The target was a peptidase M48 domain-containing protein from Burkholderiales.

Target sequence: MLALVVSGVTGAANADSRFSEREMRWIGAASPVIAYAQQQGLPLDVVVQPQPAPGLAPVAMAHVDGRCQLVFSMRGNPLADETEQNIPPSLFVPIVEAVAAHEMAHCWRKVQGAWSAMPPGIPDDTNDDIPDPAVRARWQAMREIRREEGFADLVGLAWALNRHPAQYAQVHAWFTHERSDPPMEGSHHDTRAWIRLAEPGAFAPGDTPFEQVLPMWVAGLAGGR

Starting binder sequence: MKVYPYLVHIKNGEMKVYPINTDDLDKARDFVKRYAELNAKDDDKIIFLVFDYDDGSFLEYID

The two are predicted to dock like this:
């Protein structure tokens, strides 16, 4: 009667072209941070770039029309390959959470209207000791970004401590290593002054990682950074 | 079963990822089906993407 049993062979769906396996692992691991940002009412959108330009950061925060975008730029990106290779597999989840929390901190700073602003009592240092005005302006611009990166690294570390206290020492060591060889002293990601302060008992009490890091961030600012 | 559910809307080559405001898998699945019925037009694609609440591991991918 039924000679046409071949119809059972068409069962496998091919869904491979929409997300890479790496994109799914990174979004999955970042999910607690994404959910927290929603709970806090941060205007954060999530975007995947299916064909990112080479050399884009694998995870970044963009600010567009009063909203933040957490942008994943993974496919065909050698920097994403290198970044993941530098993450010990046993630390993948806590490090990806910390990286996503770092980007969430940028969103929080922007939304608060605090981007590049210093807390009260921190002098606006123009560094008049540098005689060439163009060099001075570049140094000041690097310092402003470095200070924001310092805040964001501290938020990433506070997040890791809150979520993964048993792995915190290893996550802190990873951040220390990632920041240990900046392209130049005082470059944008030279946050060593803040990472050195981030021992487990050094974080302030607070309901949010933003509150928990603020005194430590101020301490690094007051230390000339 | 608690989850991190996402609705992914692909339009004009952009992949927008929307967290769904529930941790209930069945409710999230129903939301995506209704969203697709109302909004999947032209060449748009709608994907349901689900991760485990406890460890972020991948659970479900429906397009």
């Amino acid at each position: 009667m039924l000679a046409l049993v071949v119809s059972g062979v068409t069962g496998a769906a091919n869904a491979d072209s929409r997300f890479s396996e790496r994109e799914m692992r990174w979004i999955g691991a970042a999910s607690p941070v994404i959910a927290y940002a929603q709970q806090q009412g941060l205007p954060l959108d999530v975007v995947v770039q299916p064909q990112p330009a080479p050399g884009l950061a694998p995870v970044a925060m963009a600010h567009v029309d009063g909203r933040c975008q957490l942008v994943f730029s993974m496919r065909g990106n050698p920097l994403a390959d290198e970044t993941e290779q530098n993450i010990p597999p046993s630390l993948f989840v806590p490090i990806v959470e910390a990286v996503a929390a770092h980007e969430m901190a940028h969103c929080w700073r922007k939304v608060q209207g605090a981007w590049s602003a210093m807390p009260p009592g921190i002098p606006d240092d123009t560094n008049d000791d540098i005689p060439d005005p163009a060099v001075r302006a570049r140094w000041q611009a690097m310092r402003e970004i470095r200070r924001e990166e310092g805040f964001a690294d501290l938020v990433g570390l506070a997040w890791a401590l809150n979520r993964h206290p048993a792995q915190y020492a290893q996550v802190h060591a990873w951040f220390t290593h990632e920041r240990s060889d900046p392209p130049m002293e005082g470059s944008h990601h030279d946050t060593r002054a803040w990472i050195r302060l981030a021992e487990p008992g050094a974080f302030a009490p607070g309901d949010t990682p933003f509150e928990q890091v603020l005194p430590m961030w101020v301490a690094g600012l007051a230390g000339g950074r | 079963m608690k989850v991190y559910p996402y609705l992914v809307h692909i339009k004009n080559g952009e992949m927008k990822v929307y967290p769904i405001n529930t941790d209930d898998l069945d409710k999230a699945r129903d939301f995506v089906k209704r969203y697709a019925e109302l909004n999947a037009k032209d060449d748009d694609k709608i994907i349901f993407l689900v991760f485990d609440y406890d460890d972020g591991s991948f659970l479900e991918y429906i397009d």

All structures and binding outcomes described here were predicted by computation, and none was measured.

The first candidate changed Y to H at position 4, in the binder's first strand, where the tyrosine lay against S31, P32 and A35 of a target helix. Predicted affinity fell sharply, and the model could no longer place the binder with confidence. These small target residues offer a shallow surface that a broad ring can cover, and the smaller, more polar histidine probably covered it poorly. The starting design remained the parent, the design on which further substitutions were made.

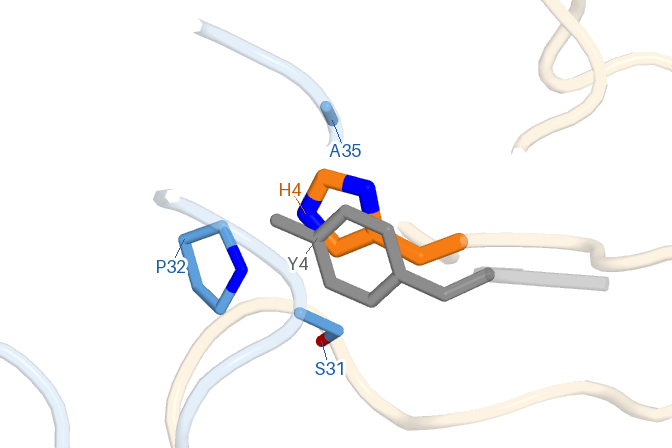
Y to H at position 4 beside target S31, P32 and A35, with the old side chain in gray, the new one in orange and target residues in blue. These views use one predicted model apiece and draw its polar contacts as dashes; the discussion ignores those that don't recur across predictions.

The next substitution was F to M at position 51, in the third strand. The phenylalanine rested on target M24, I27 and G28. The candidate was predicted to bind much worse, and no reliable pose emerged. Glycine leaves an open spot on a helix where a flat ring can approach the backbone. Methionine is also hydrophobic, but its flexible chain may have been a poor replacement for that rigid face.

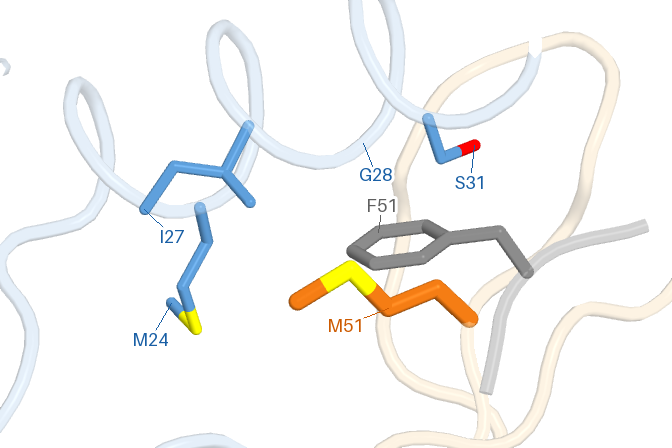
F to M at position 51, with target M24, I27, G28 and S31.

One candidate combined Y to R at position 4 with M to I at position 15. Y4 covered target S31, P32 and A35, while M15, in the second strand, touched target F19, V48 and P50 and made a backbone hydrogen bond with V48. The pair was computed to be strongly unfavorable, and the binder's placement was uncertain. The two effects could not be separated, although a charged arginine on an uncharged patch was a plausible liability, given the earlier result with histidine.

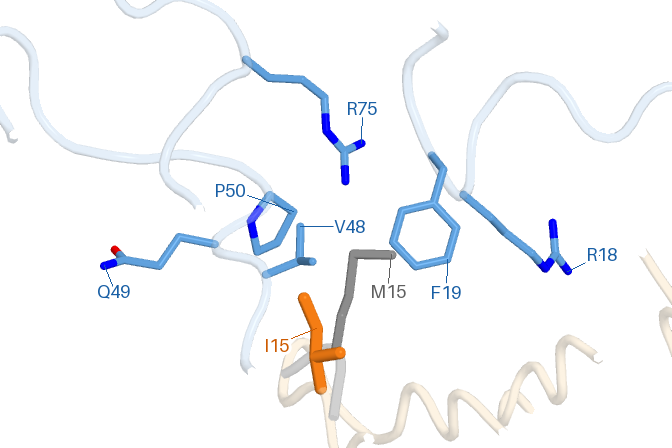
M to I at position 15, with the variant laid onto the earlier pose near target R18, F19, V48, Q49, P50 and R75.

Position 51 was then changed from F to H, replacing the ring that lay over target M24, I27 and G28. The modelled interaction became far weaker, again without a dependable pose. Histidine kept a flat aromatic shape, so flatness alone was evidently insufficient. The patch seemed to need the size and nonpolar character of phenylalanine as well.

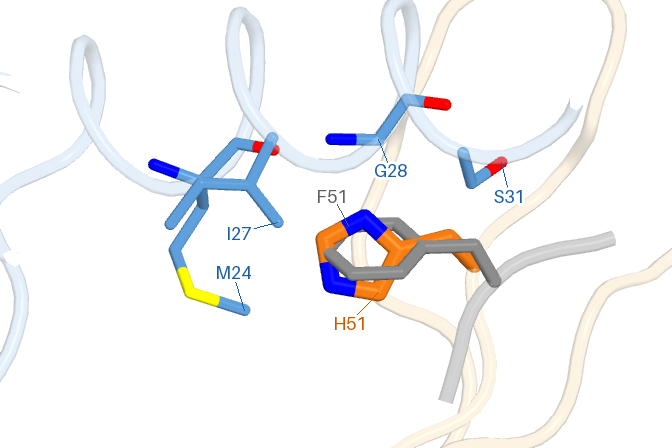
F to H at position 51, with target M24, I27, G28 and S31.

F to Y at position 51 came together with D to E at position 63. F51 occupied the same helical patch, and D63, at the binder's C-terminus, formed a salt bridge with target R18. These substitutions were predicted to weaken binding greatly. Y51 kept the contacts of phenylalanine and added a hydrogen bond to the backbone of target M24, whereas E63 had no lasting contact. The cost may have come from fitting a hydroxyl into a nonpolar site, from losing the salt bridge, or from both. The added hydrogen bond did not make up for it.

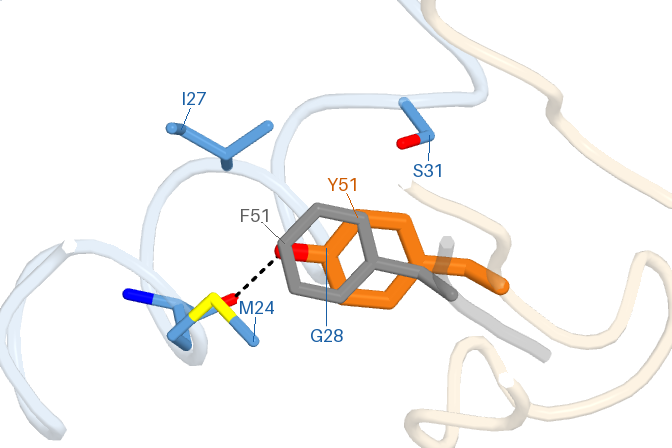
F to Y at position 51, with target M24, I27, G28 and S31.

In the second strand, V was changed to L at position 17. The valine touched target V46 and was paired with it through a backbone hydrogen bond. Predicted affinity rose. Leucine preserved both interactions and also reached target F19 and I27, although binder Y61 lost contact with target M24. The extra carbon probably filled hydrophobic space between the target's strand, helix and loop that valine had left open. This candidate became the parent.

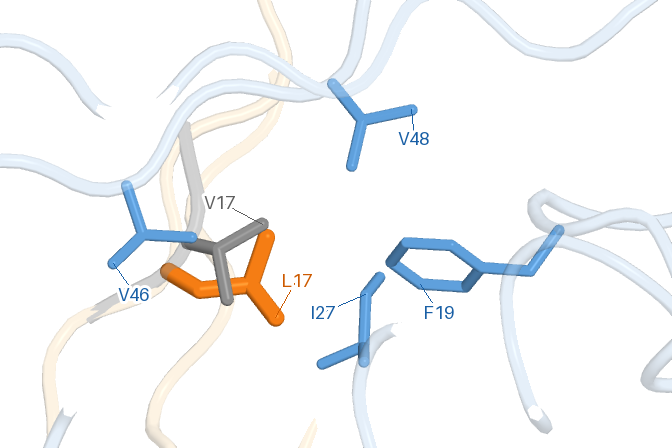
V to L at position 17, with target F19, I27, V46 and V48.

The following candidate carried I to W at position 10 and Y to V at position 61. In the parent, I10 in the first strand lay against target R18, and Y61 in the fourth strand touched target A13 and F19. It was predicted to bind worse. W10 still met R18, but V61 made no persistent contact. The binder shifted, gaining hydrogen bonds from its P19 and Y53 while its F58 left target M24. Valine may have been too short to replace tyrosine, though the bulk of tryptophan could also have contributed. Neither substitution was kept.

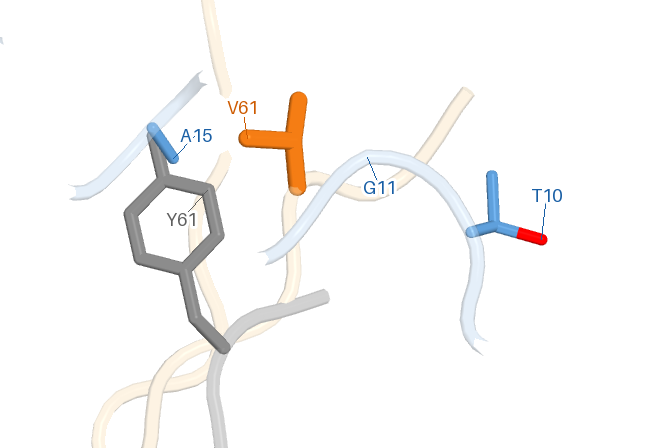
Y to V at position 61, with the old binder laid onto the new pose near target T10, G11 and A15.

M to I at position 15 was next paired with K to E at position 45. M15 touched target R18, F19, V48 and P50, and K45, in the third strand, rested against R18, bringing like charges together. The combination was predicted to strengthen binding. I15 gave up R18 but kept the other contacts and the backbone hydrogen bond to V48, while E45 formed a salt bridge with R18. Turning repulsion into attraction was a likely reason, and the β-branched isoleucine may also have suited the strand. Neither was tested alone, and both were carried into the new parent. The result also suggested that arginine had been the main problem in the earlier pairing with I15.

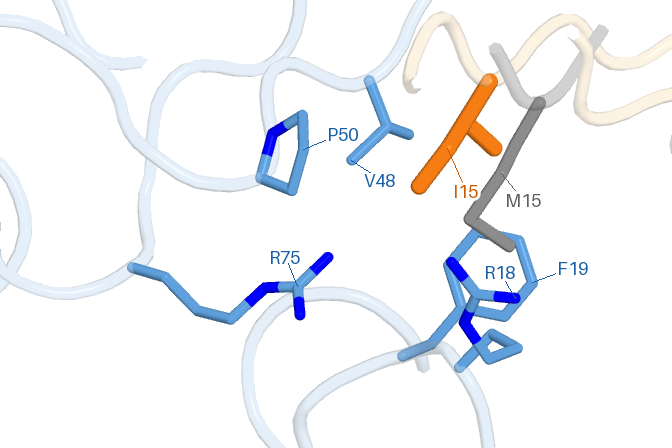
M to I at position 15, with target R18, F19, V48, P50 and R75.

Y to M at position 53 altered a loop residue that had no stable contact with the target. Predicted affinity was about the same. The methionine only grazed target G28 and S31. As the pose moved, binder Y6 and P19 gained contact with target I34, while F58 and Y61 lost contacts. These changes may have offset each other, and the parent was retained.

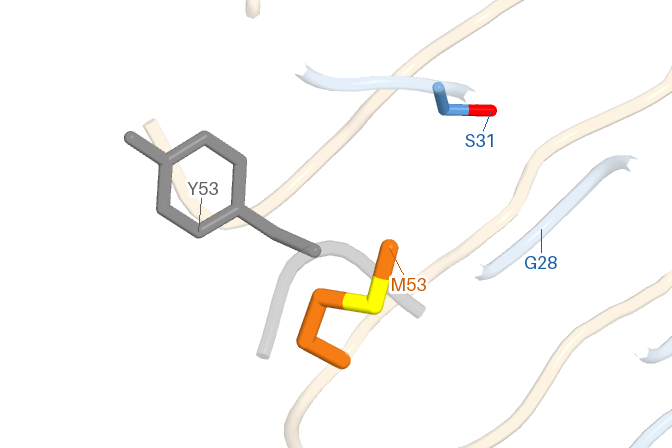
Y to M at position 53, with target G28 and S31.

R to H at position 29 lay in the binder's helix, where the arginine did not engage the target consistently. The substitution was computed to be unfavorable. Histidine made no regular contact either, but the pose shifted, separating binder L49, F58 and Y61 from target F19, M24 and S17, respectively. The contacts did not explain how a change at this position caused the shift.

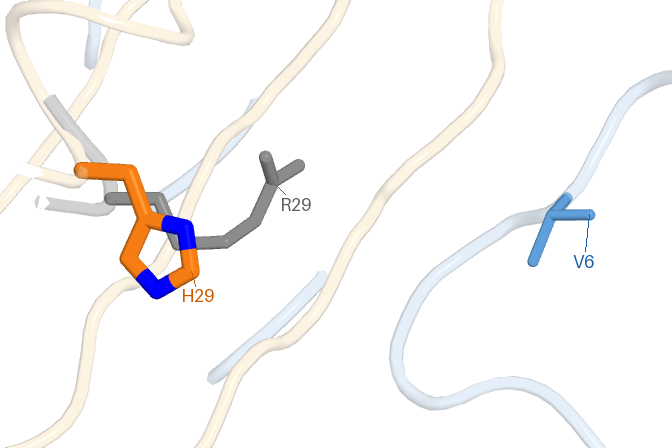
R to H at position 29, with target V6.

In the third strand, I was changed to L at position 47, where the isoleucine lay against target R18. Predicted affinity fell. Leucine still touched R18, though the binder sat differently, so the contacts offered no clear cause. Isoleucine generally favors strands more than leucine does, and its shape may have supported this part of the sheet better.

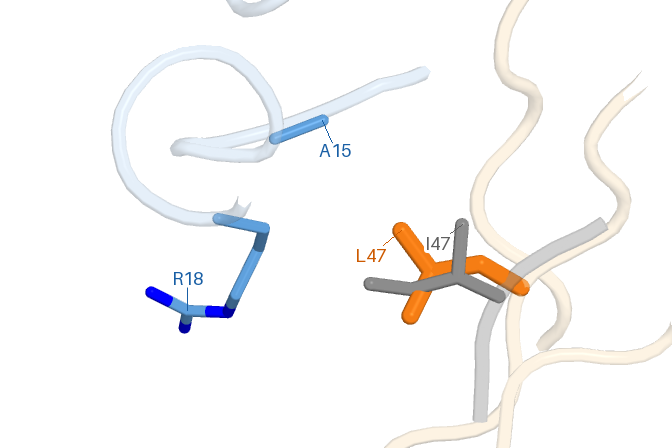
I to L at position 47, with target A15 and R18.

Another candidate joined L to I at position 49 with Y to F at position 61. L49, in the third strand, touched target F19 and M24. Y61 lay against target N14, S17 and F19 and hydrogen-bonded to the backbone of R18. The modelled interaction got weaker. Neither new residue held a contact, and in the shifted pose binder E45 no longer lay against R18, while F51 left M24 and I27. New contacts from binder P19 and Y53 did not compensate. Phenylalanine lacks the hydroxyl that probably tied Y61 to the target loop, and isoleucine branches closer to the backbone than leucine, so either change could have loosened the fit.

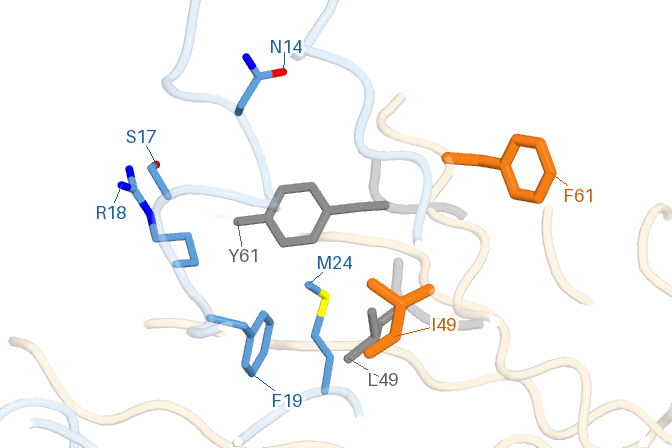
Y to F at position 61 and L to I at position 49, with target N14, S17, R18, F19 and M24.

N to D at position 21 affected a loop residue that only brushed target Q38. The candidate was predicted to bind about as well as the parent. The aspartate found no regular partner, suggesting that the original contact mattered little and that a charge was tolerated at this edge. It was not carried forward.

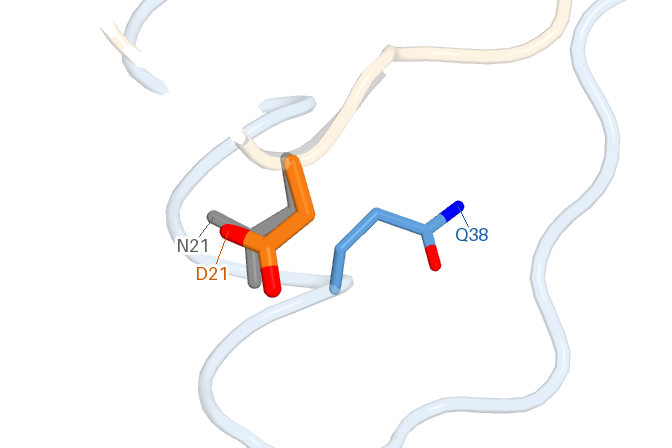
N to D at position 21, with target Q38.

S to P at position 57 replaced a loop serine that had no sustained contact with the target. The modelled interaction was essentially unchanged in strength. Proline touched target A3 and M24, and the binder moved, gaining contacts with target I34 and the backbone of G28. Meanwhile, binder F58 left M24, and Y61 left S17 and F19. The substitution appeared to trade one set of contacts for another, and the parent stayed as it was.

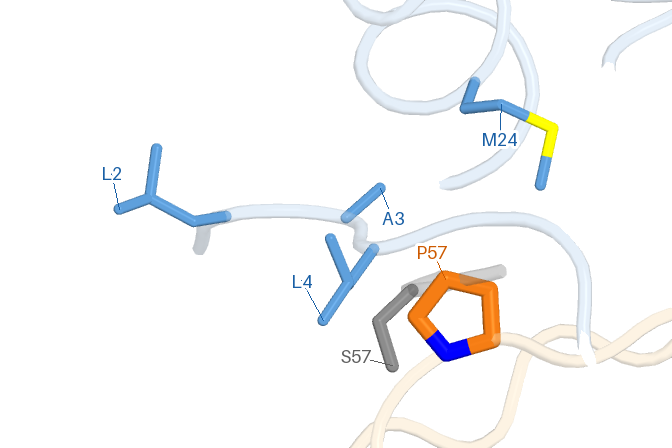
S to P at position 57, with target L2, A3, L4 and M24.

L to V at position 17 was combined with F to D at position 58. L17 touched target F19, I27 and V46, and F58, in a loop, rested on target M24. Predicted affinity dropped steeply. Valine kept F19, V46 and the backbone pairing but did not reach I27, and D58 had no stable partner. The pose shifted, and binder L49 and Y61 lost contacts with the target loop despite gains elsewhere. The reversal at position 17 probably gave up the earlier benefit, and a negative charge near the hydrophobic M24 may have added to the loss.

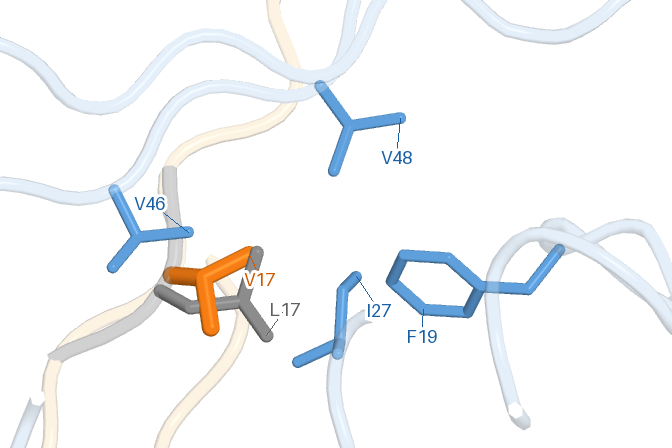
L to V at position 17, with target F19, I27, V46 and V48.

The best design overall carried M to I at position 15, V to L at position 17 and K to E at position 45. It was predicted to bind far better than the starting design, and its interface was modelled with confidence.

Final binder sequence: MKVYPYLVHIKNGEIKLYPINTDDLDKARDFVKRYAELNAKDDDEIIFLVFDYDDGSFLEYID

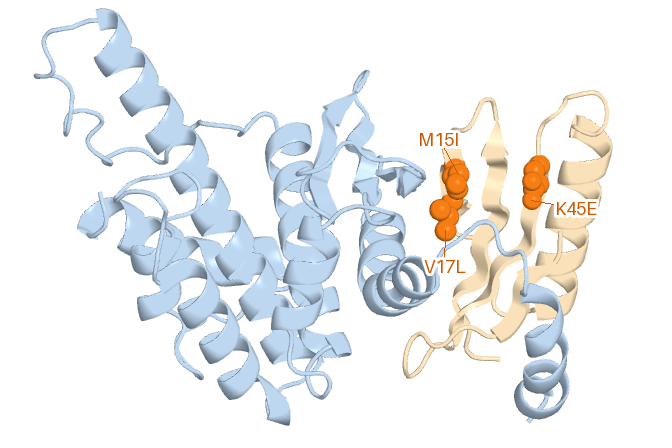
The final complex, with the target in pale blue, the binder in pale orange and the side chains that differ from the start as orange spheres.

For this target, the predictions favored a binder sheet that paired with the target's strand and covered the neighboring helix and loop. Binder positions 15 and 17 made the backbone hydrogen bonds to target V48 and V46. Leucine was preferred at 17, where it reached F19 and I27, and isoleucine was accommodated at 15. The target helix called for broad aromatic rings, with binder Y4 over S31, P32 and A35, and F51 over M24, I27 and G28. Binder Y6 hydrogen-bonded to S31, while V8, L49 and F58 extended the nonpolar cover over F19 and M24.

Around target R18, the favored arrangement had a glutamate at binder position 45, isoleucines at 10 and 47, and a tyrosine at 61 bonded to the loop's backbone, although only position 47 was tested alone. The predictions argued against smaller or more polar replacements at 4 and 51 and, less directly, against a positive charge beside R18 or a negative one beside M24. They also gave reason for caution with seemingly mild swaps at 47, 49 and 61 and with changes to R29 in the binder's helix. The substitutions tried at loop positions 21, 53 and 57 were tolerated but brought no predicted gain.